The target is a DUF930 domain-containing protein from Hyphomicrobiales.

Target sequence (possibly one domain of the protein): MVKPSRMLSEKVLDDPRSQDARKELSALAPADQVAQLCGLEAMAQVGAWSKDLLPDRVVAYAMTDPKMVGNAFSADGAALHSKREWYQLKFKCELSPDHKKVAAFEFLVGEPIPKKDWVEHSLSDEDGSLD

Starting nanobody binder, numbered sequentially along the chain: QVQLVESGGGMVQPGGSLRLSCAASGFTFSDYSMSWVRRAPGKGPEWVSVILRFFNLKSYADSVEGRFTISRDNAKNTLYLQMNSLKPEDTALYYCARDNYYDLDDFDYWGQGTQVTVSS

Predicted starting complex, target first:
Amino acid sequence: MVKPSRMLSEKVLDDPRSQDARKELSALAPADQVAQLCGLEAMAQVGAWSKDLLPDRVVAYAMTDPKMVGNAFSADGAALHSKREWYQLKFKCELSPDHKKVAAFEFLVGEPIPKKDWVEHSLSDEDGSLD
Amino acid sequence: QVQLVESGGGMVQPGGSLRLSCAASGFTFSDYSMSWVRRAPGKGPEWVSVILRFFNLKSYADSVEGRFTISRDNAKNTLYLQMNSLKPEDTALYYCARDNYYDLDDFDYWGQGTQVTVSS
């Protein structure tokens, strides 16, 4: 598990370039807000950690259901999309008590998920950057 | 090797429209978020709009929202900015930039810019 000392998601969300992302986040139910906030932290942390990955999507529940215990959101069977490939992703996301910020984060990027398994996990290679 | 070439600028009256293009080469265009940034005379760079590689999201500066539309054509490796209802305040050199979104102050490659002048 990689455990960065600096959290990235608050700064990313405060940027003017995240205006639509903030609107989408605020419109979600509280449990979904947690999952999306932690997913944003995962993408930012993996992108900072790796020269080869350009994360653009995380599905926290892709292979197993995540768990929420107190302020800790744990995803042992997540998937991370980068450069038309899906990768196994495991992460632990500790939230502030109001669940608005990530306070601690650790992750492990695993092997590529075989394309034959993508449909089973509802994963696709769509270009999510198009309108 | 990475190149970004802007075009489509010109002179236009207030209320007019222009469409800017940015031709990209030397990288896999669809893998990257892309931004338009402008620099008015005597001013520093101002971010205008981004089209993100994830969430199918576009964002705009408050000063242009509702008037400008960013789009991309990945088959042509081209970024666009449709500018409607132009104002004198929109006069600037407009740059296409490859956006390193997670490193918030880092556009890693820029074009040469295309001039937009809005005057009566």
């Amino acid at each position: 598990m990689v455990k960065p000392s600096r959290m990235l998601s608050e700064k990313v969300l405060d940027d003017p370039r995240s205006q639509d992302a903030r609107k989408e986040l605020s419109a979600l139910a509280p449990a979904d807000q947690v999952a999306q906030l932690c997913g944003l932290e995962a993408m930012a942390q993996v992108g900072a950690w790796s020269k080869d990955l350009l994360p653009d999507r995380v599905v926290a529940y892709a292979m197993t259901d995540p768990k929420m215990v107190g302020n800790a959101f744990s995803a042992d069977g997540a998937a991370l999309h980068s450069k038309r490939e899906w990768y196994q992703l495991k992460f632990k996301c500790e939230l502030s008590p109001d669940h608005k910020k990530v306070a601690a984060f650790e992750f492990l990027v695993g092997e590529p998920i075989p394309k034959k398994d993508w449909v089973e996990h509802s994963l696709s290679d769509e270009d999510g950057s198009l309108d | 090797q990475v190149q970004l070439v802007e075009s489509g600028g010109g002179m236009v009256q207030p209320g007019g429209s222009l469409r800017l293009s940015c031709a990209a080469s030397g990288f896999t265009f669809s893998d990257y978020s892309m931004s338009w940034v402008r620099r008015a005379p005597g001013k520093g760079p101002e971010w205008v709009s981004v089209i993100l590689r994830f969430f199918n999201l576009k964002s705009y500066a408050d000063s242009v929202e509702g008037r400008f539309t960013i789009s991309r054509d990945n088959a042509k490796n081209t970024l666009y900015l449709q500018m409607n209802s132009l104002k004198p305040e929109d006069t600037a050199l407009y740059y296409c930039a490859r956006d390193n979104y997670y490193d918030l102050d880092d556009f890693d490659y820029w074009g040469q810019g295309t001039q937009v002048t809005v005057s009566s």

Every structure and binding outcome described here is a computer prediction, not a measurement.

## Design 1: Ser59

Mutating binder serine 59 to arginine may make the nanobody less potent at binding than the starting sequence, which is the current lead. The mutation puts a long, positively charged side chain in place of a small polar one in CDR2, the second of the three binding loops. Neither version can be placed reliably on the target, so contacts cannot explain the predicted loss. Ser59 stays.

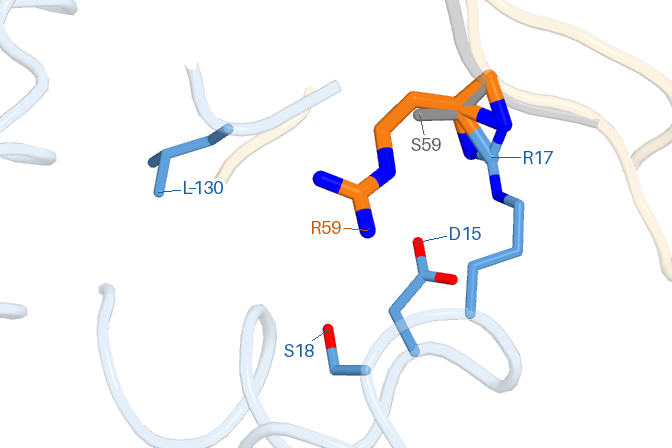
Serine 59 to arginine near target Asp15, Arg17, Ser18 and Leu130, with the old binder overlaid on the new pose (old side chain gray, new orange, target residues blue). Here and below, any dashes link polar atoms that lie close in one sampled model; only those that persist from model to model count as bonds in the text.

## Design 2: Phe54, Tyr101 and Leu104

The predicted effect of mutating phenylalanine 54 to serine, tyrosine 101 to glycine and leucine 104 to proline is a reduction in binding against the current lead. CDR2 and CDR3 each lose an aromatic ring, while glycine loosens the CDR3 backbone and proline constrains it. The binding mode remains uncertain, leaving the cause open, and the set is dropped.

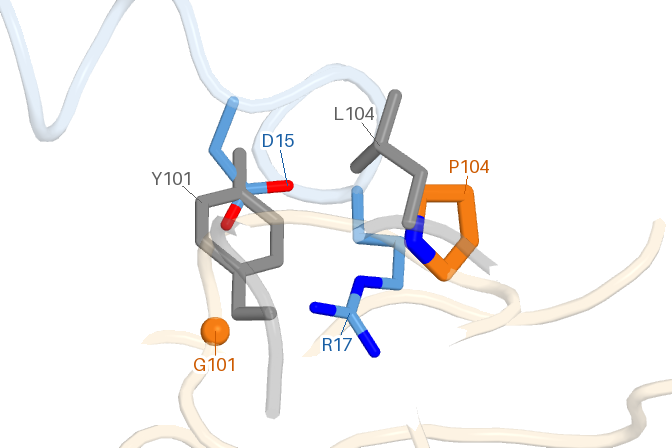
Leucine 104 to proline and tyrosine 101 to glycine near target Asp15 and Arg17, with the old binder overlaid on the new pose.

## Design 3: Asp99

Benchmarked against the current lead, the aspartate 99 to glutamine variant ranks lower for predicted binding. This removes a negative charge from CDR3 while keeping the position polar. With no dependable model of either complex, the loss cannot be traced to a contact. Asp99 is kept.

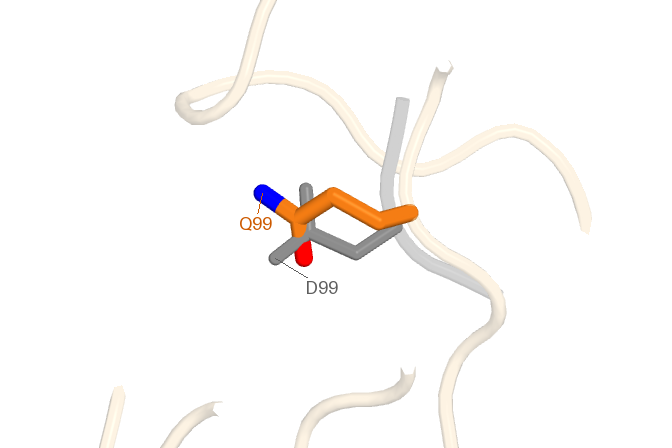
Aspartate 99 to glutamine, with the old binder overlaid on the new pose and no target residue close enough to draw.

## Design 4: Arg53, Phe54 and Leu104

The binder bearing arginine 53 to proline, phenylalanine 54 to tryptophan and leucine 104 to glutamate is predicted to engage the target less tightly than the current lead. CDR2 loses a positive charge and gains a larger ring, and CDR3 becomes more acidic. Again, neither binder settles into a clear position that could explain the result. None of these mutations is adopted here.

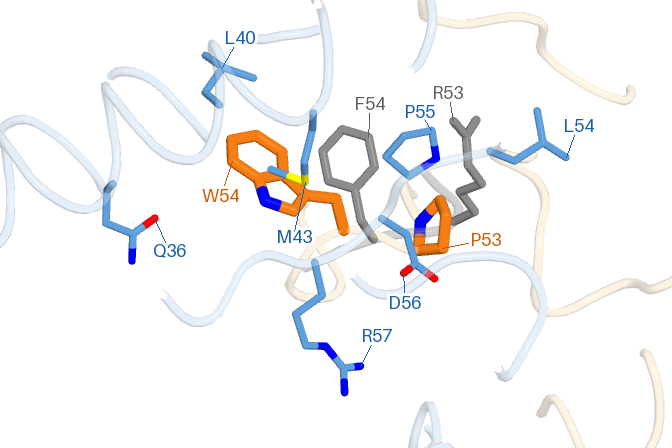
Phenylalanine 54 to tryptophan and arginine 53 to proline, with target Gln36, Leu40, Met43 and Leu54 through Arg57.

## Design 5: Asp31

According to the structural model, mutating aspartate 31 to tyrosine increases binding over the current lead. The binder with Asp31 has no well-defined placement, but this one does. Tyr31, in CDR1, lies against target Lys83 and Arg84 and forms a hydrogen bond to the Lys83 backbone.

Aspartate might seem the natural partner for basic residues. However, lysine and arginine also have long hydrocarbon stems, which probably give the ring a surface to rest on. This design becomes the current lead.

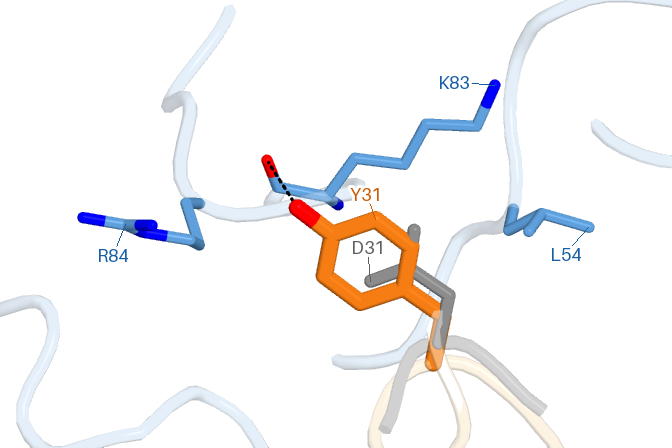
Aspartate 31 to tyrosine, with target Leu54, Lys83 and Arg84.

## Design 6: Asn56, Lys58 and Leu104

The combination of asparagine 56 to leucine, lysine 58 to arginine and leucine 104 to phenylalanine is worth a look, because it impairs predicted binding. In the current lead, binder Asn56 touches target Leu130, the backbone of binder Lys58 hydrogen-bonds to target Asp20, and binder Leu104 sits against target Lys11, Val12 and Asp15.

After these CDR2 and CDR3 changes, the model can no longer place the binder with confidence. Any of the three could be responsible, and all are discarded.

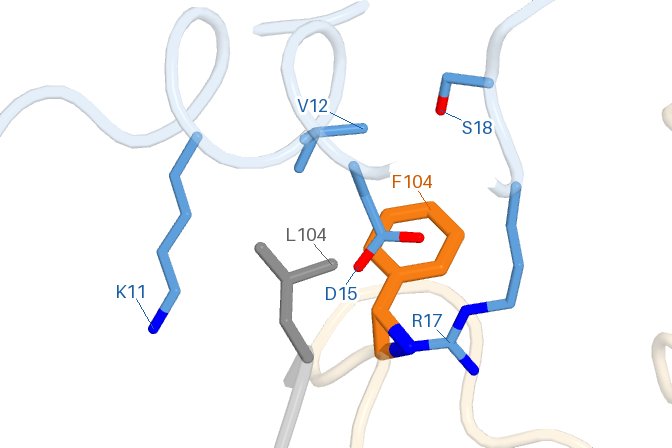
Leucine 104 to phenylalanine, with target Lys11, Val12, Asp15, Arg17 and Ser18.

## Design 7: Tyr32

Mutating tyrosine 32 to alanine is expected to make the binder far less potent at binding than the current lead. In CDR1, Tyr32 rests against target Leu54, and trimming it to a methyl group leaves the whole binding mode uncertain. The ring may cover that hydrophobic side chain, support its own loop, or both. Tyr32 stays.

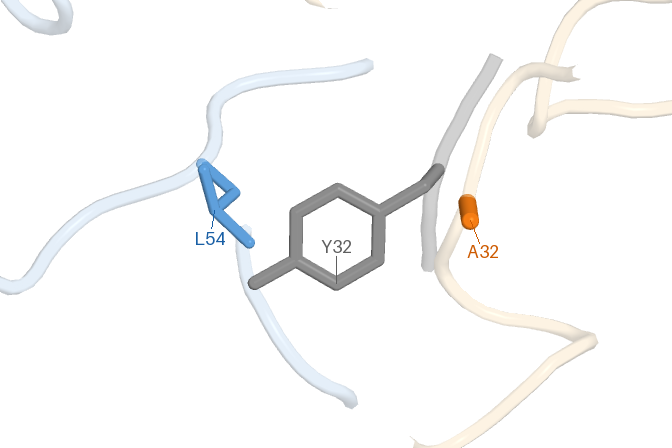
Tyrosine 32 to alanine, with target Leu54.

## Design 8: Phe54, Phe55 and Asp106

Judged against the current lead, the computed effect of phenylalanine 54 to tryptophan, phenylalanine 55 to tyrosine and aspartate 106 to proline is an improvement in binding. Binder Trp54 contacts target Asp56, as Phe54 does. Binder Phe55 only grazes target Gln36, Arg57 and Leu130, and Tyr55 finds no consistent partner.

More changes in CDR3. Asp106 has no lasting contact, whereas Pro106 leans on target Arg17, and the backbones of binder Tyr101 and Asp103 gain hydrogen bonds to that arginine. Binder Leu104 meanwhile loses touch with target Val12 and Asp15. Proline may shape the loop around the arginine, although its contribution is not isolated. All three mutations carry forward.

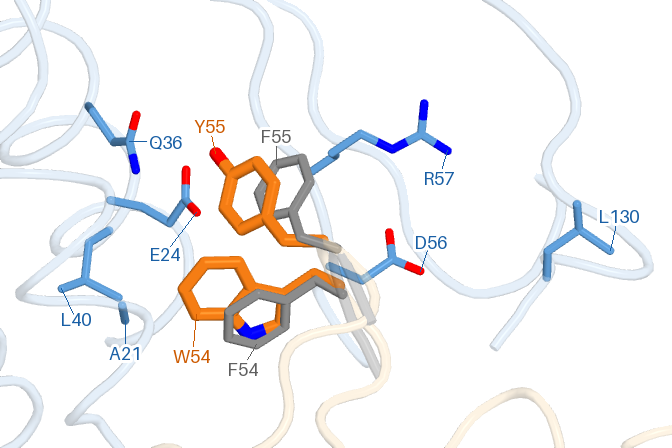
Phenylalanine 54 to tryptophan and phenylalanine 55 to tyrosine, with target residues including Gln36, Asp56, Arg57 and Leu130.

## Design 9: Tyr101, Tyr102 and Leu104

Compared with the current lead, the variant with tyrosine 101 to phenylalanine, tyrosine 102 to leucine and leucine 104 to glutamate ranks higher for predicted binding. With these CDR3 changes, the binder shifts on the target.

Binder Tyr101 contacts target Val12, Arg17 and Ser18, hydrogen-bonding to the latter two. Phe101, which lacks the hydroxyl, lies against Val12, Asp15 and Arg17. Binder Tyr102 reaches target Val12, Leu40, Met43 and Ala44, while the smaller Leu102 sits on Lys11 and Val12. Binder Glu104 gives up leucine's contact with target Lys11.

Elsewhere, binder Trp54 gains target Val12, and binder Tyr55 gains target Gln36 and Met43. Binder Tyr32, Trp47 and Val50 lose target Leu54, Pro16 and Arg17, respectively. Better seating of the CDR2 rings plausibly outweighs these losses, but no single mutation can take the credit. This is the new current lead.

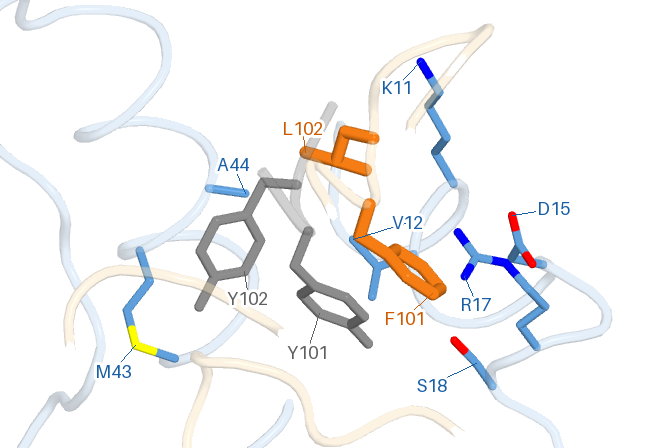
Tyrosine 101 to phenylalanine and tyrosine 102 to leucine, with target residues including Lys11, Val12, Arg17 and Met43.

## Design 10: Asparagine at 55

The binder carrying tyrosine 55 to asparagine is modelled to hold the target less tightly than the current lead. Tyr55 packs against target Gln36, Met43 and Arg57, and shares a backbone-to-backbone hydrogen bond with target Asp56. Asn55 keeps that bond and adds one to Gln36, but loses the packing. The new polar contact apparently cannot replace the ring's broad surface, and Tyr55 stays.

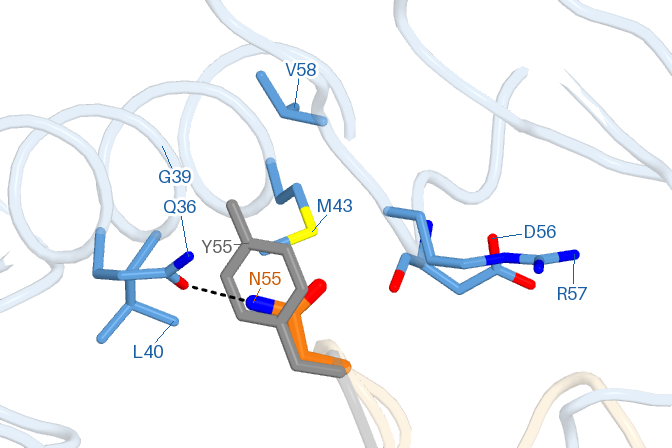
Tyrosine 55 to asparagine, with target residues including Gln36, Met43, Asp56 and Arg57.

## Design 11: Alanine at 55

In the structural model, mutating tyrosine 55 to alanine sharply decreases binding relative to the current lead. Only the backbone bond to target Asp56 survives at this position. Binder Lys58 and Asp73 also lose contact with target Asp131 and Leu130, respectively, though binder Ser35 gains a hydrogen bond to target Arg17.

Alanine offers neither tyrosine's packing nor asparagine's side-chain hydrogen bond, which may explain the larger drop. The mutation is discarded.

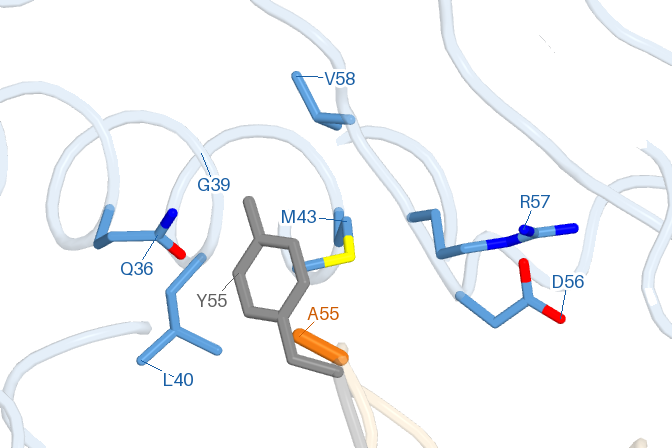
Tyrosine 55 to alanine, with target residues including Gln36, Met43, Asp56 and Arg57.

## Design 12: Phe29

Mutating phenylalanine 29 to leucine deserves a look, because it improves predicted binding over the current lead. Neither side chain makes sustained contact with the target from this CDR1 position, so the effect appears indirect. Binder Tyr32 regains target Leu54, and binder Arg53 picks up target Pro55 and Asp56. Binder Asp73 and Phe107 let go of target Leu130 and Arg17, respectively.

Position 29 often points into the nanobody's own fold, where a smaller hydrophobic residue could let nearby loops settle differently. Leu29 joins the current lead.

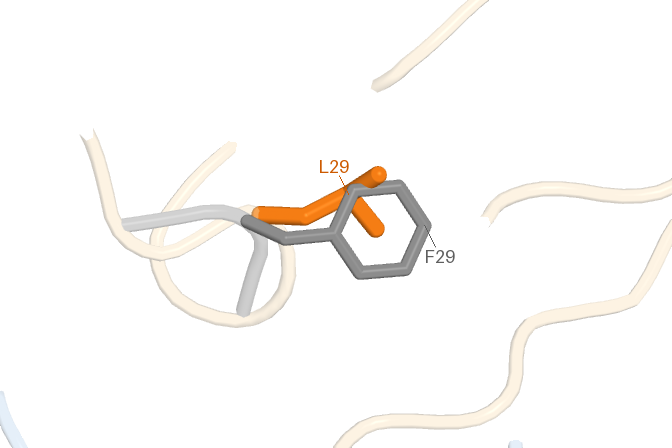
Phenylalanine 29 to leucine, with no target residue close enough to draw.

## Design 13: Leu102

Mutating leucine 102 to phenylalanine may, the model predicts, leave the nanobody less potent at binding than the current lead. Leu102 touches target Lys11 and Val12, and its backbone hydrogen-bonds to Lys11. Phe102 keeps the packing and also reaches target Leu8, while binder Pro106 gains contact with target Arg17. The hydrogen bond disappears, however, suggesting that the bulkier ring nudges the CDR3 backbone out of position. Leu102 stays.

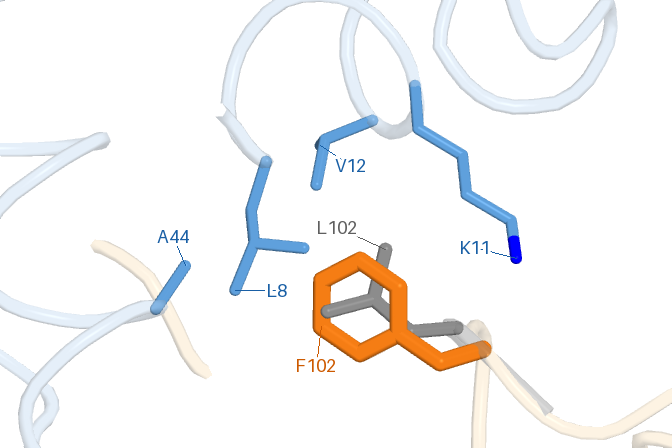
Leucine 102 to phenylalanine, with target Leu8, Lys11, Val12 and Ala44.

## Design 14: Tyr31, Arg53 and Phe101

The predicted effect of tyrosine 31 to arginine, arginine 53 to glycine and phenylalanine 101 to glycine is a large reduction in binding against the current lead. There, binder Tyr31 rests on target Lys83. Binder Arg53 runs along target Leu54, Pro55 and Asp56, hydrogen-bonding to the Pro55 backbone. Binder Phe101 covers target Val12, Asp15 and Arg17, with a backbone bond to Arg17.

The variant has no reliable placement. Putting arginine beside a basic patch and removing two large side chains could each hurt, but their effects cannot be separated. None is kept.

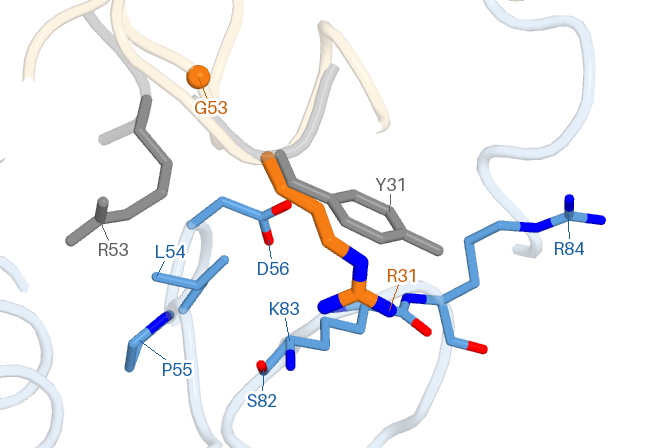
Tyrosine 31 to arginine and arginine 53 to glycine, overlaid on the earlier design's pose, with target Leu54 through Asp56 and Ser82 through Arg84.

## Design 15: Leucine at 55

Set against the current lead, the tyrosine 55 to leucine variant ranks lower for computed binding. Leu55 retains the packing against target Met43 and Arg57 and the backbone bond to target Asp56, but misses Gln36. Binder Asn74 gains contact with target Ser129. Leucine seems to supply only part of the ring's reach, consistent with a smaller loss than alanine causes. Tyr55 is retained.

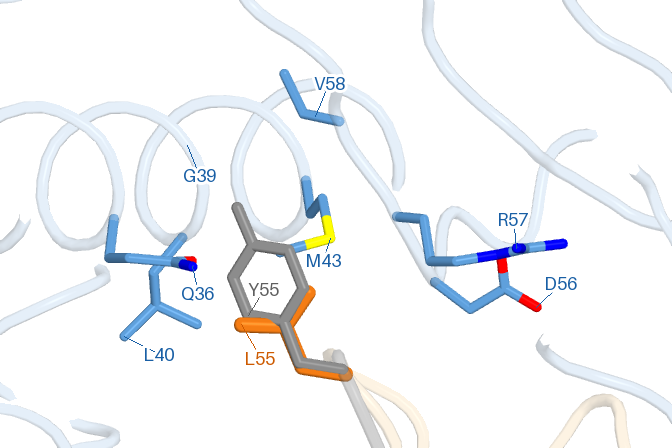
Tyrosine 55 to leucine, with target residues including Gln36, Met43, Asp56 and Arg57.

## Design 16: Arg53, Leu57 and Phe107

The binder bearing arginine 53 to leucine, leucine 57 to aspartate and phenylalanine 107 to leucine is predicted to engage the target far less tightly than the current lead. Binder Leu53 still touches target Pro55 and Asp56, but lacks arginine's hydrogen bond and its contact with target Leu54. Binder Leu57 nestles against target Ala21 and Glu24, whereas Asp57 brings a negative charge close to that glutamate. In CDR3, either residue at 107 only brushes target Arg17.

Binder Ser59 also loses hydrogen bonds to the backbones of target Asp20 and Ala21, and binder Phe101 loses its bond to target Arg17, while binder Ser71 gains contact with target Asp131. Charge repulsion and lost hydrogen bonds are plausible causes, though no mutation is tested alone. The set is dropped.

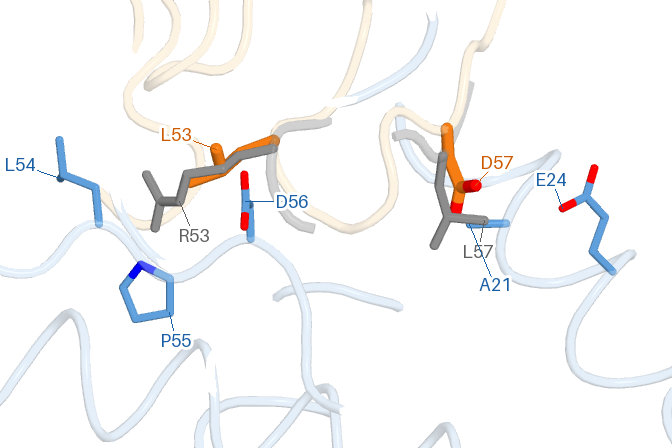
Arginine 53 to leucine and leucine 57 to aspartate, with target Ala21, Glu24, Leu54, Pro55 and Asp56.

## What the predictions favor

Design 12 is the best overall, with a confidently modelled interface and far better predicted binding than the start. Its new residues are Leu29, Tyr31, Trp54, Tyr55, Phe101, Leu102, Glu104 and Pro106.

Final sequence: QVQLVESGGGMVQPGGSLRLSCAASGFTLSYYSMSWVRRAPGKGPEWVSVILRWYNLKSYADSVEGRFTISRDNAKNTLYLQMNSLKPEDTALYYCARDNFLDEDPFDYWGQGTQVTVSS

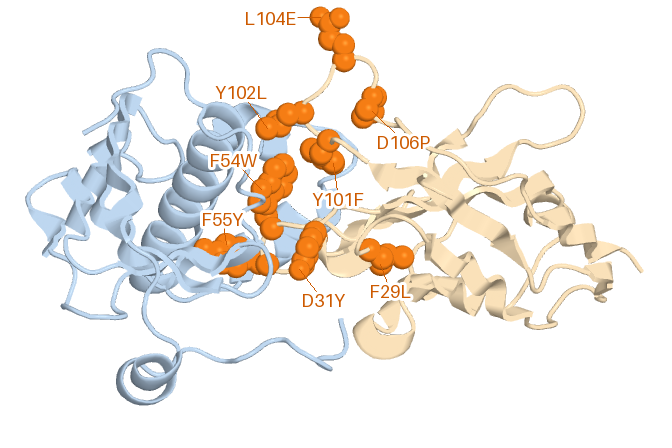
The whole final complex, with the target pale blue, the binder pale orange and side chains that differ from the start as orange spheres.

The predictions favor an interface built around large side chains in CDR2. Binder Trp54 covers hydrophobic target Val12, Leu40 and Met43, and binder Tyr55 spans target Gln36, Met43 and Arg57. Around them, the binder offers a long hydrogen-bond donor at Arg53, a nonpolar side chain at Leu57, a salt bridge from Lys58 to target Asp131, and a small polar Ser59 that bonds to the target backbone at Arg17, Asp20 and Ala21.

In CDR1, they favor tyrosines at 31 and 32, facing target Lys83 and Leu54, with leucine at 29. In CDR3, they favor a ring at 101 and leucine at 102, which cover target Val12 while their backbones bond to target Arg17 and Lys11. Target Arg17 also forms a salt bridge with binder Asp99 and touches framework Trp47, while framework Tyr60 and Asp62 hydrogen-bond to target Gln19.

Single mutations give the clearest warnings: the predictions disfavor shrinking binder Tyr32 or Tyr55, swapping Leu102 for phenylalanine and, at least in the starting sequence, putting arginine at 59 or glutamine at 99. More tentatively, the combined mutations argue against glycine at binder positions 53 and 101, a positive charge facing target Lys83, and a negative charge beside target Glu24.